User: The target is Cyanophage baseplate Pam3 plug gp18 domain-containing protein, from Bacillaceae, possibly just one domain of it.

Target sequence: MRDYVPIEKNRLPERFEMDLAGDTFVFQFNYNKTYDFFTVDLYDYKQNPLVIGEKLVLGVPLWSDLVSDNLPAPTLIPMDESGNTERITFDNFMVTTFLFVDDIAPTQEEPSLESDT

Starting nanobody, numbered sequentially: QVQLQESGGGLVQAGDSLRLSCTTSGSNSNFRTMGWFRQAPGEEREFGASIYRVGVKRYADSVKGRFTISRDNAKNTVYLQMNSLKAEDTAVYYCAAGDGSKMTLEESYDYWGQGTQVTVSS

The two are predicted to dock like this:
């Protein structure tokens, strides 16, 4: 399995720091109980908002429709290991669907994590 | 065999800084999660700080803003920079490493160091 963001879905909303390609960002993950979906808010290290309310959508990289030098360089993309899931739900998130990180530091090795059931 | 070696503990005054280091060695030493837990005398071991391989950092509320965790994956080393130390930070600090995703829970960590004493006098 590829490296993914270790989100604790039962503790949302949750705010944490994340180092991405040498820069530090602040993420806040949120869950909408009414319509059963997740969003993320992104801040720079000084807590200035960069993106608010970005929805996690299978196969759609975060902020892929935005062009800014202030956004994290690595690709963050929600994906389903099986390919049989229609959308991210509370029940499948962090079970069969994950927010993957595609570009980890230059010492990265290997997608050896992708071959599991 | 995986071994964790802590260093950097000691006796300091309130307001001082210390930097702890923990290096992992042995086969399969590229863990997803590395972190620091601490145990004061007569208390249960509690979460301090951890860092996930992809860069996610989590801190206990009691140390947030004063402690900074960082990780050098090429050296298999995790650091804990402790600033503005207080008497209540006095504890044995344990380095831990594992592949679990629940970064604040001891069950996510399979390997533990022997601990390094940090004593903060006022």

Expert: All structures and outcomes here are computed predictions, not measurements.

User: What does p.Lys102Arg do in the binder's CDR3?

Expert: It ranks about level with the parent, which stays. Both positive side chains only graze target Glu8, so the swap changes little.

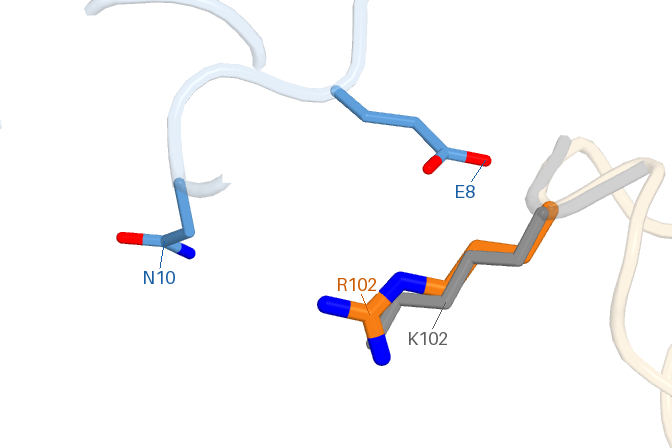
p.Lys102Arg near target Glu8 and Asn10, with the old side chain gray, the new one orange and target residues blue. The close-ups each come from a single predicted structure, whose polar contacts are dashed; the discussion ignores those that don't recur across predictions.

User: And p.Tyr59His, in CDR2?

Expert: This ranks lower and is dropped. Tyrosine brushes target Glu17, while the smaller histidine makes no lasting contact. So faint a contact hardly explains the loss.

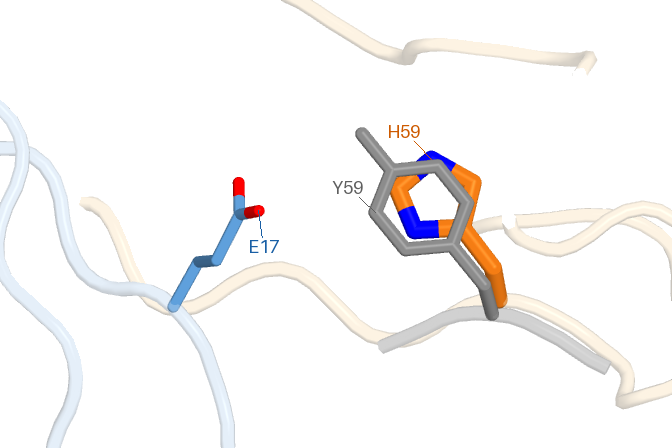
p.Tyr59His beside target Glu17.

User: What about p.Val54Ile + p.Gly55Ile, in the same loop?

Expert: The pair ranks far lower, with no reliable placement on the target. In the parent, Val54 rests against target Asp3, Met18 and Val101, and Gly55 hydrogen-bonds backbone to backbone with target Asp19. Added bulk may crowd this close approach.

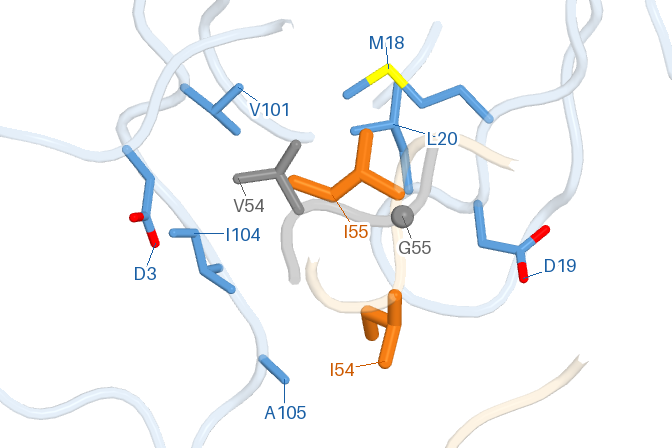
p.Val54Ile + p.Gly55Ile laid onto the parent's pose, near target Asp3, Met18, Asp19 and Val101.

User: How does p.Lys57Gln + p.Thr104Lys fare?

Expert: It ranks lower, and its docking is uncertain. CDR2's Lys57 has a backbone hydrogen bond to target Glu17 and a salt bridge to target Asp19, which neutral glutamine cannot form. CDR3's Thr104 only skims target Arg11, where lysine could bring repulsion. Either substitution may be responsible.

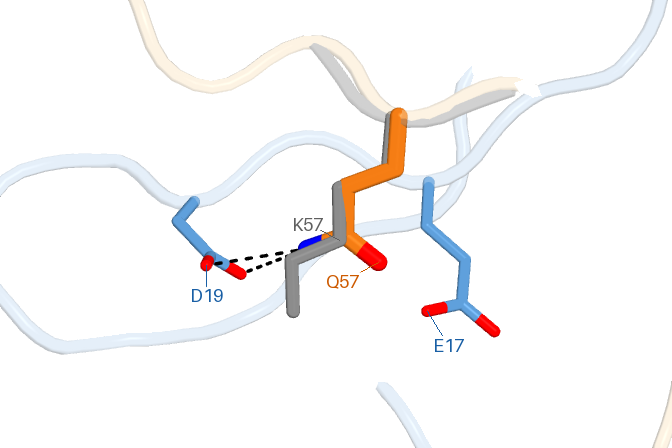
p.Lys57Gln with target Glu17 and Asp19.

User: Next is p.Arg53His + p.Arg58Ser.

Expert: That ranks far lower, without a dependable pose. In the parent's CDR2, Arg53 forms a salt bridge with target Asp3. Arg58 forms another with target Glu14, hydrogen-bonds to the target's Pro6 backbone and lies against its Glu8 and Phe16. Removing both charges probably suits this acidic surface poorly.

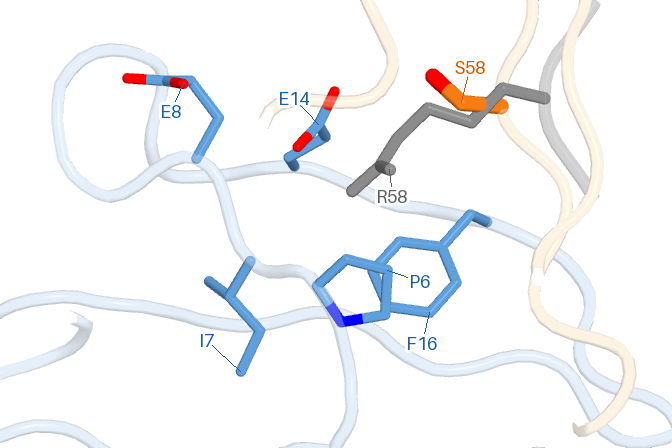
p.Arg58Ser among target Pro6, Glu8, Glu14 and Phe16.

User: And p.Val54Ala + p.Arg58Asn?

Expert: It ranks far below the parent and finds no convincing pose. Alanine offers less surface to target Met18 and Val101, and asparagine lacks arginine's reach and charge for target Glu14. Their effects cannot be separated.

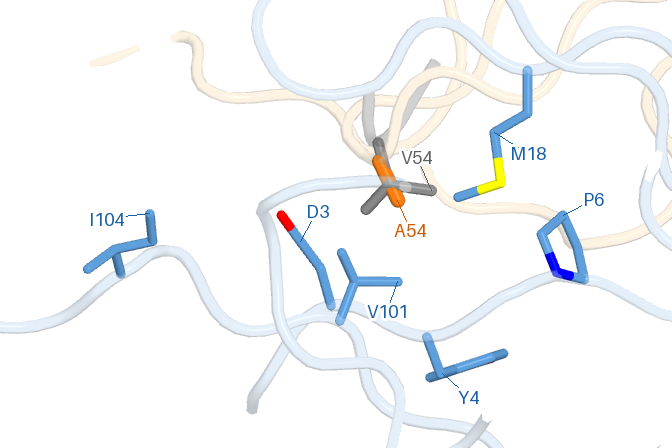
p.Val54Ala near target Asp3, Met18 and Val101.

User: What happens with p.Tyr52Arg in CDR2?

Expert: The rank is about unchanged, so the parent stays. Arginine keeps tyrosine's contact with target Pro6 and adds a salt bridge to target Asp3. CDR1's Arg32 also pairs with that aspartate, and CDR3's Met103 settles against the proline. However, binder Arg53 loses its bridge and Arg58 leaves target Phe16, so gains and losses appear to cancel.

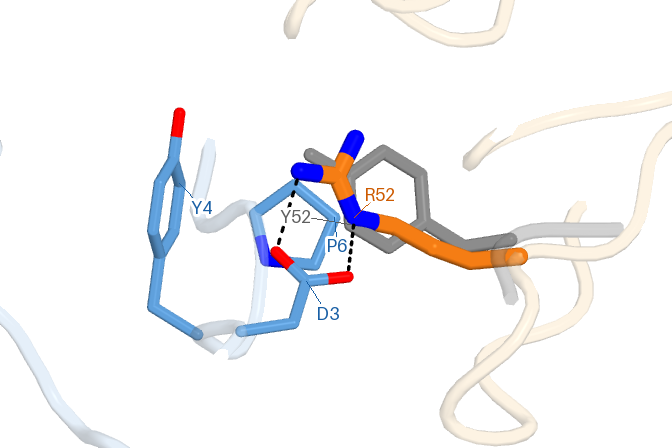
p.Tyr52Arg with target Asp3, Tyr4 and Pro6.

User: What about p.Gly55Asp?

Expert: Alone, this substitution ranks far lower, leaving the pose unresolved. Glycine's backbone bonds to target Asp19, so aspartate would put both a side chain and a like charge beside it, a likely source of trouble.

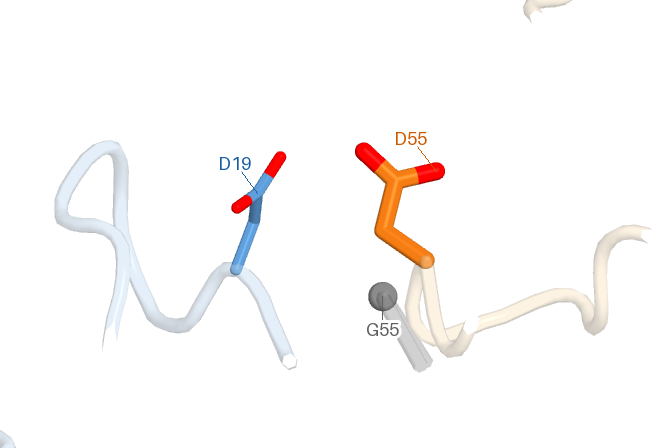
p.Gly55Asp beside target Asp19.

User: And p.Tyr52Val + p.Arg53Thr?

Expert: This ranks higher and becomes the parent. Val52 still lies against target Pro6, while Thr53 replaces the salt bridge to target Asp3 with a hydrogen bond. Binder Arg32 takes over the bridge and contacts target Tyr4. The smaller side chains may let it in, though neither can be credited alone.

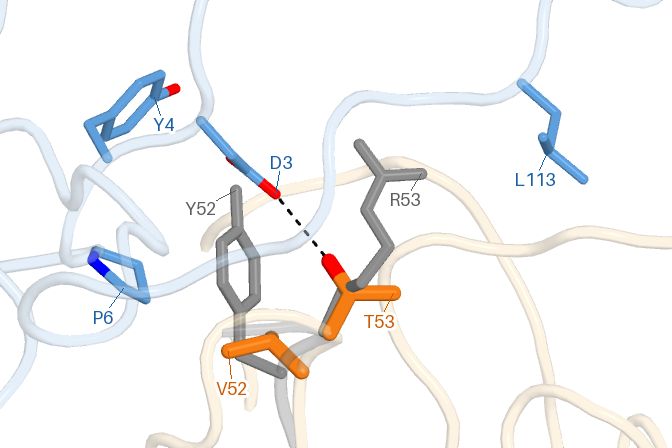
p.Tyr52Val + p.Arg53Thr with target Asp3, Tyr4 and Pro6.

User: How does p.Lys57Tyr + p.Met103Phe compare?

Expert: It ranks far lower, with no trustworthy docking. Tyrosine cannot supply Lys57's salt bridge to target Asp19. Met103 only lightly meets target Pro6 and Glu8, where a rigid ring might fit badly.

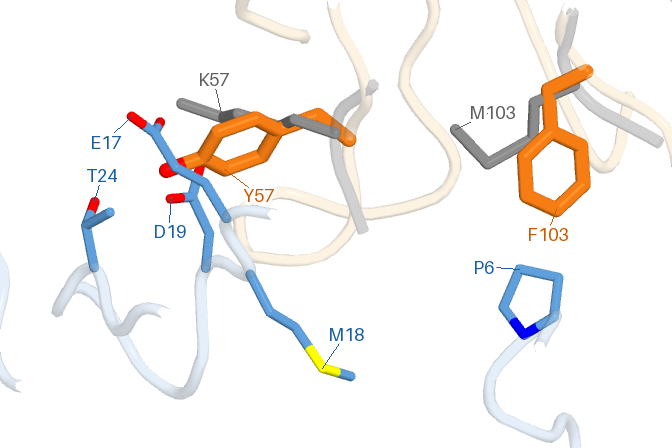
p.Lys57Tyr + p.Met103Phe laid onto the parent's pose, near target Pro6, Glu17 and Asp19.

User: What about p.Lys57Arg + p.Tyr59Ile?

Expert: The variant ranks far lower. Arg57 keeps the backbone bond and forms salt bridges with both target Glu17 and Asp19, while Ile59 loses tyrosine's light touch on that glutamate. These contacts do not explain so large a drop.

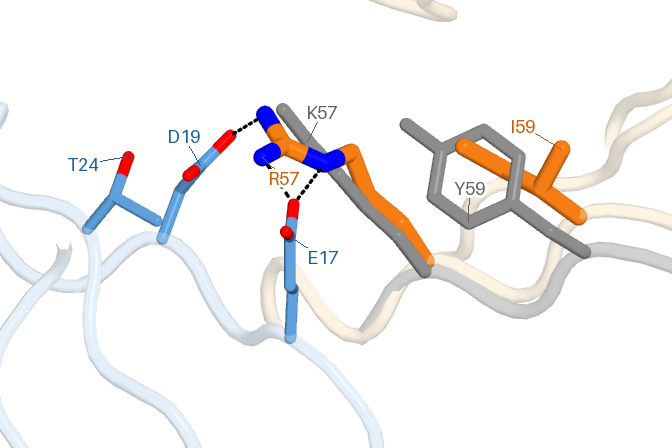
p.Lys57Arg + p.Tyr59Ile with target Glu17, Asp19 and Thr24.

User: And p.Val56Ile + p.Lys57Pro?

Expert: Far lower is where it ranks, and no clear pose emerges. CDR2's Val56 nestles among target Pro6, Phe16 and Met18, which isoleucine might overfill. Proline lacks lysine's charge and backbone NH, probably disrupting the pairing with target Glu17.

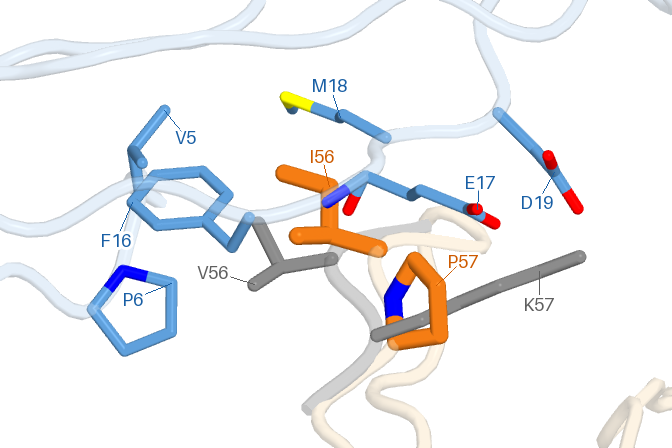
p.Val56Ile + p.Lys57Pro laid onto the parent's pose, near target Pro6, Phe16, Glu17 and Met18.

User: What does p.Thr53Lys + p.Tyr59Lys do?

Expert: It ranks lower and is set aside. Lys59 gains a salt bridge to target Glu17, but Lys53 only brushes target Asp3, losing threonine's hydrogen bond, and binder Arg32 loses its bridge there too. Those losses may outweigh the gain.

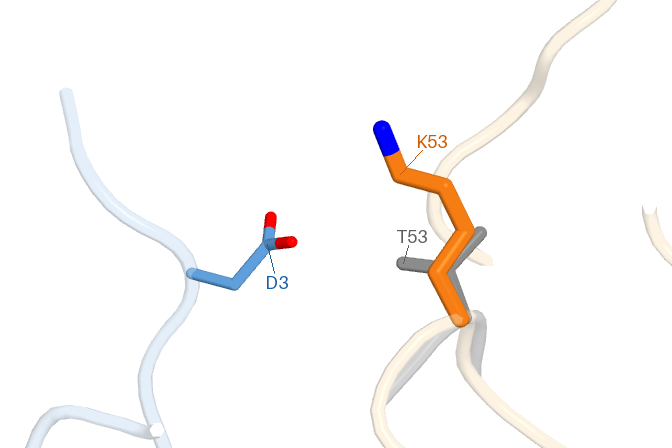
p.Thr53Lys beside target Asp3.

User: And p.Val52His?

Expert: Histidine ranks higher and is carried forward. Like valine, it contacts target Pro6, perhaps fitting better with its compact, flat ring. Elsewhere, binder Lys57 gains a salt bridge to target Glu17 and Arg32 leaves target Tyr4, so the cause is unclear.

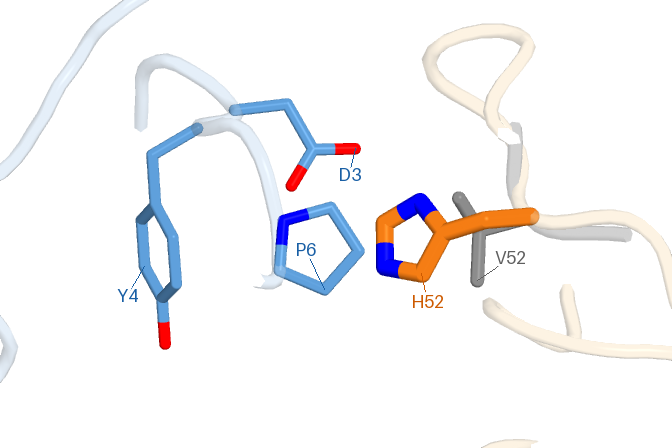
p.Val52His with target Asp3, Tyr4 and Pro6.

User: How about p.Val54Thr?

Expert: It ranks about the same and is not kept. Threonine, shaped like valine but polar, retains contact with target Asp3 and Val101, trades target Met18 for Tyr4, and adds a backbone hydrogen bond to the aspartate. The exchange seems even.

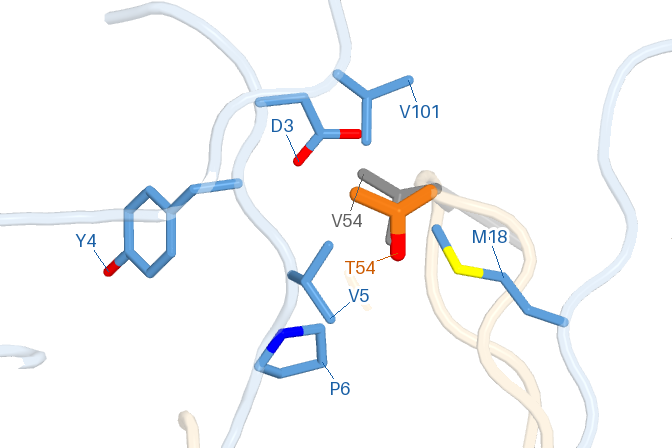
p.Val54Thr among target Asp3, Tyr4, Met18 and Val101.

User: And p.Ile51Glu + p.Arg58Tyr, both in CDR2?

Expert: Together they rank far lower. Ile51 has no regular target contact, but glutamate puts a negative charge near target Asp19. Tyr58 still lies against target Glu14 and Phe16, yet trades the salt bridge for a hydrogen bond and loses the bond to the target's Pro6 backbone. Binder Lys57 also loses its bridge to target Glu17. Poorer charge matching is a plausible cause.

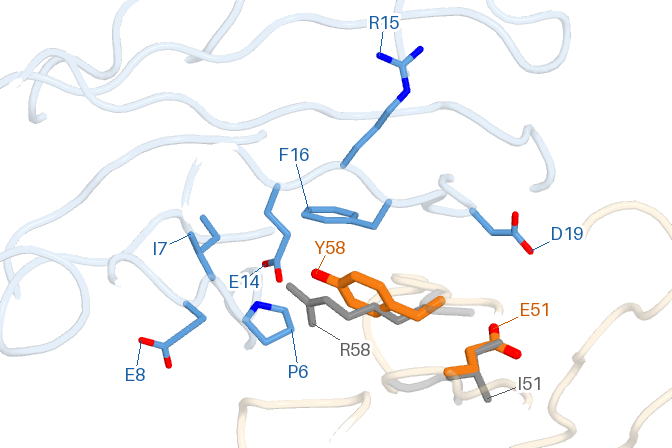
p.Ile51Glu + p.Arg58Tyr with target Pro6, Glu14, Phe16 and Asp19.

User: What about p.Ile51Ser + p.Gly55Trp?

Expert: This step ranks far lower, with no credible placement. Tryptophan probably cannot fit where glycine meets the target's Asp19 backbone, though serine could also remove support within the loop.

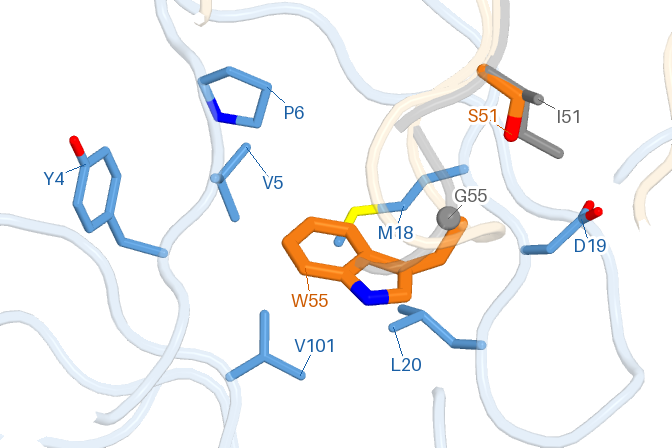
p.Ile51Ser + p.Gly55Trp laid onto the parent's pose, near target Met18, Asp19 and Leu20.

User: And p.Thr53Arg + p.Val54Thr?

Expert: The pair ranks higher and becomes the parent. Thr53 by now only grazes target Asp3, whereas arginine forms a salt bridge with it and rests on target Met1. Thr54 keeps target Asp3 and Val101 and trades Met18 for Ile104, while binder Lys57 loses its bridge to target Glu17. Since p.Val54Thr alone ranks level, the gain likely comes from arginine or the combination.

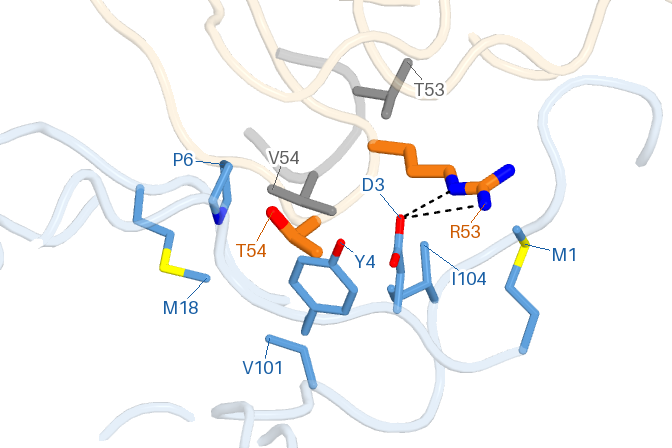
p.Thr53Arg + p.Val54Thr with target Met1, Asp3, Val101 and Ile104.

User: What does p.Arg32Lys + p.Arg53Tyr do?

Expert: It ranks far lower, so the parent stays. Lys32 preserves a salt bridge to target Asp3, but Tyr53 offers only a hydrogen bond in place of arginine's bridge. Tyrosine lies against target Met1, Asp3 and Ile104, and binder Arg58 gains contact with target Glu8. The lost charge may matter more than the added packing, although lysine could contribute.

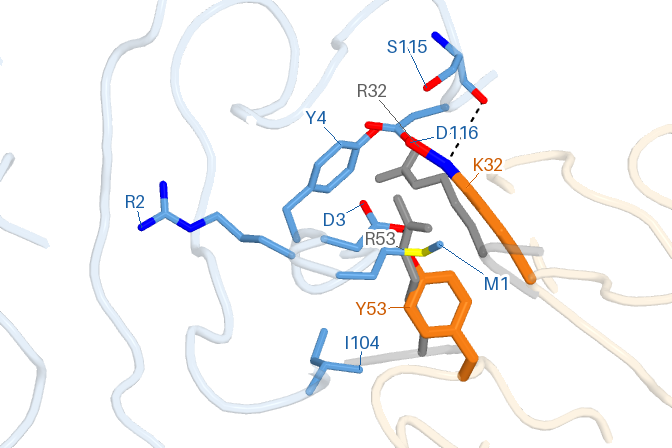
p.Arg32Lys + p.Arg53Tyr with target Met1, Asp3 and Ile104.

User: Which design is best overall, and what does this target want?

Expert: The best carries p.Tyr52His + p.Val54Thr, with Arg53 restored. It ranks far higher than the start, and its predicted interface is confident.

Final sequence: QVQLQESGGGLVQAGDSLRLSCTTSGSNSNFRTMGWFRQAPGEEREFGASIHRTGVKRYADSVKGRFTISRDNAKNTVYLQMNSLKAEDTAVYYCAAGDGSKMTLEESYDYWGQGTQVTVSS

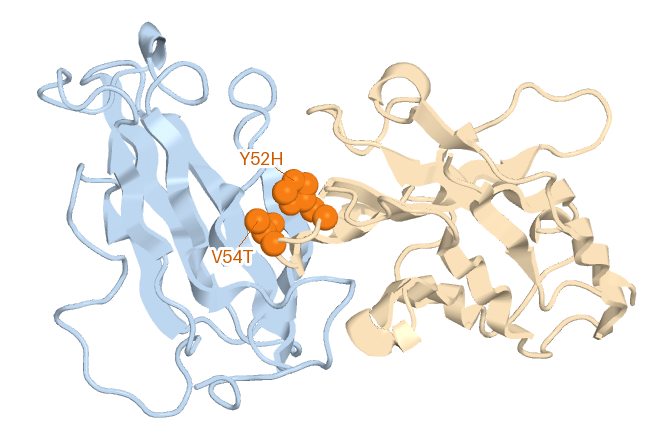
The final complex, with the target pale blue, the binder pale orange and side chains that differ from the start as orange spheres.

The predictions favor an interface carried by CDR2. Binder Gly55 and Lys57 pair backbone to backbone with target Asp19 and Glu17. Positive side chains meet the target's acids: binder Arg32 and Arg53 at Asp3, Lys57 at Asp19, and Arg58 at Glu14. Compact residues supply the packing, with binder His52 on target Pro6, threonine or valine at 54 against target Val101, and Val56 among target Pro6, Phe16 and Met18. At the edges, binder Asn30 hydrogen-bonds to target Thr107 and Met103 rests on target Pro6.

They disfavor side chains at binder position 55 and negative charge near target Asp19. Every variant replacing binder Lys57, Arg58 or Tyr59 also ranks lower, though mostly alongside another substitution. An extra salt bridge does not guarantee a higher rank, so the predictions favor keeping positions 55 to 59 intact and tuning 52 to 54.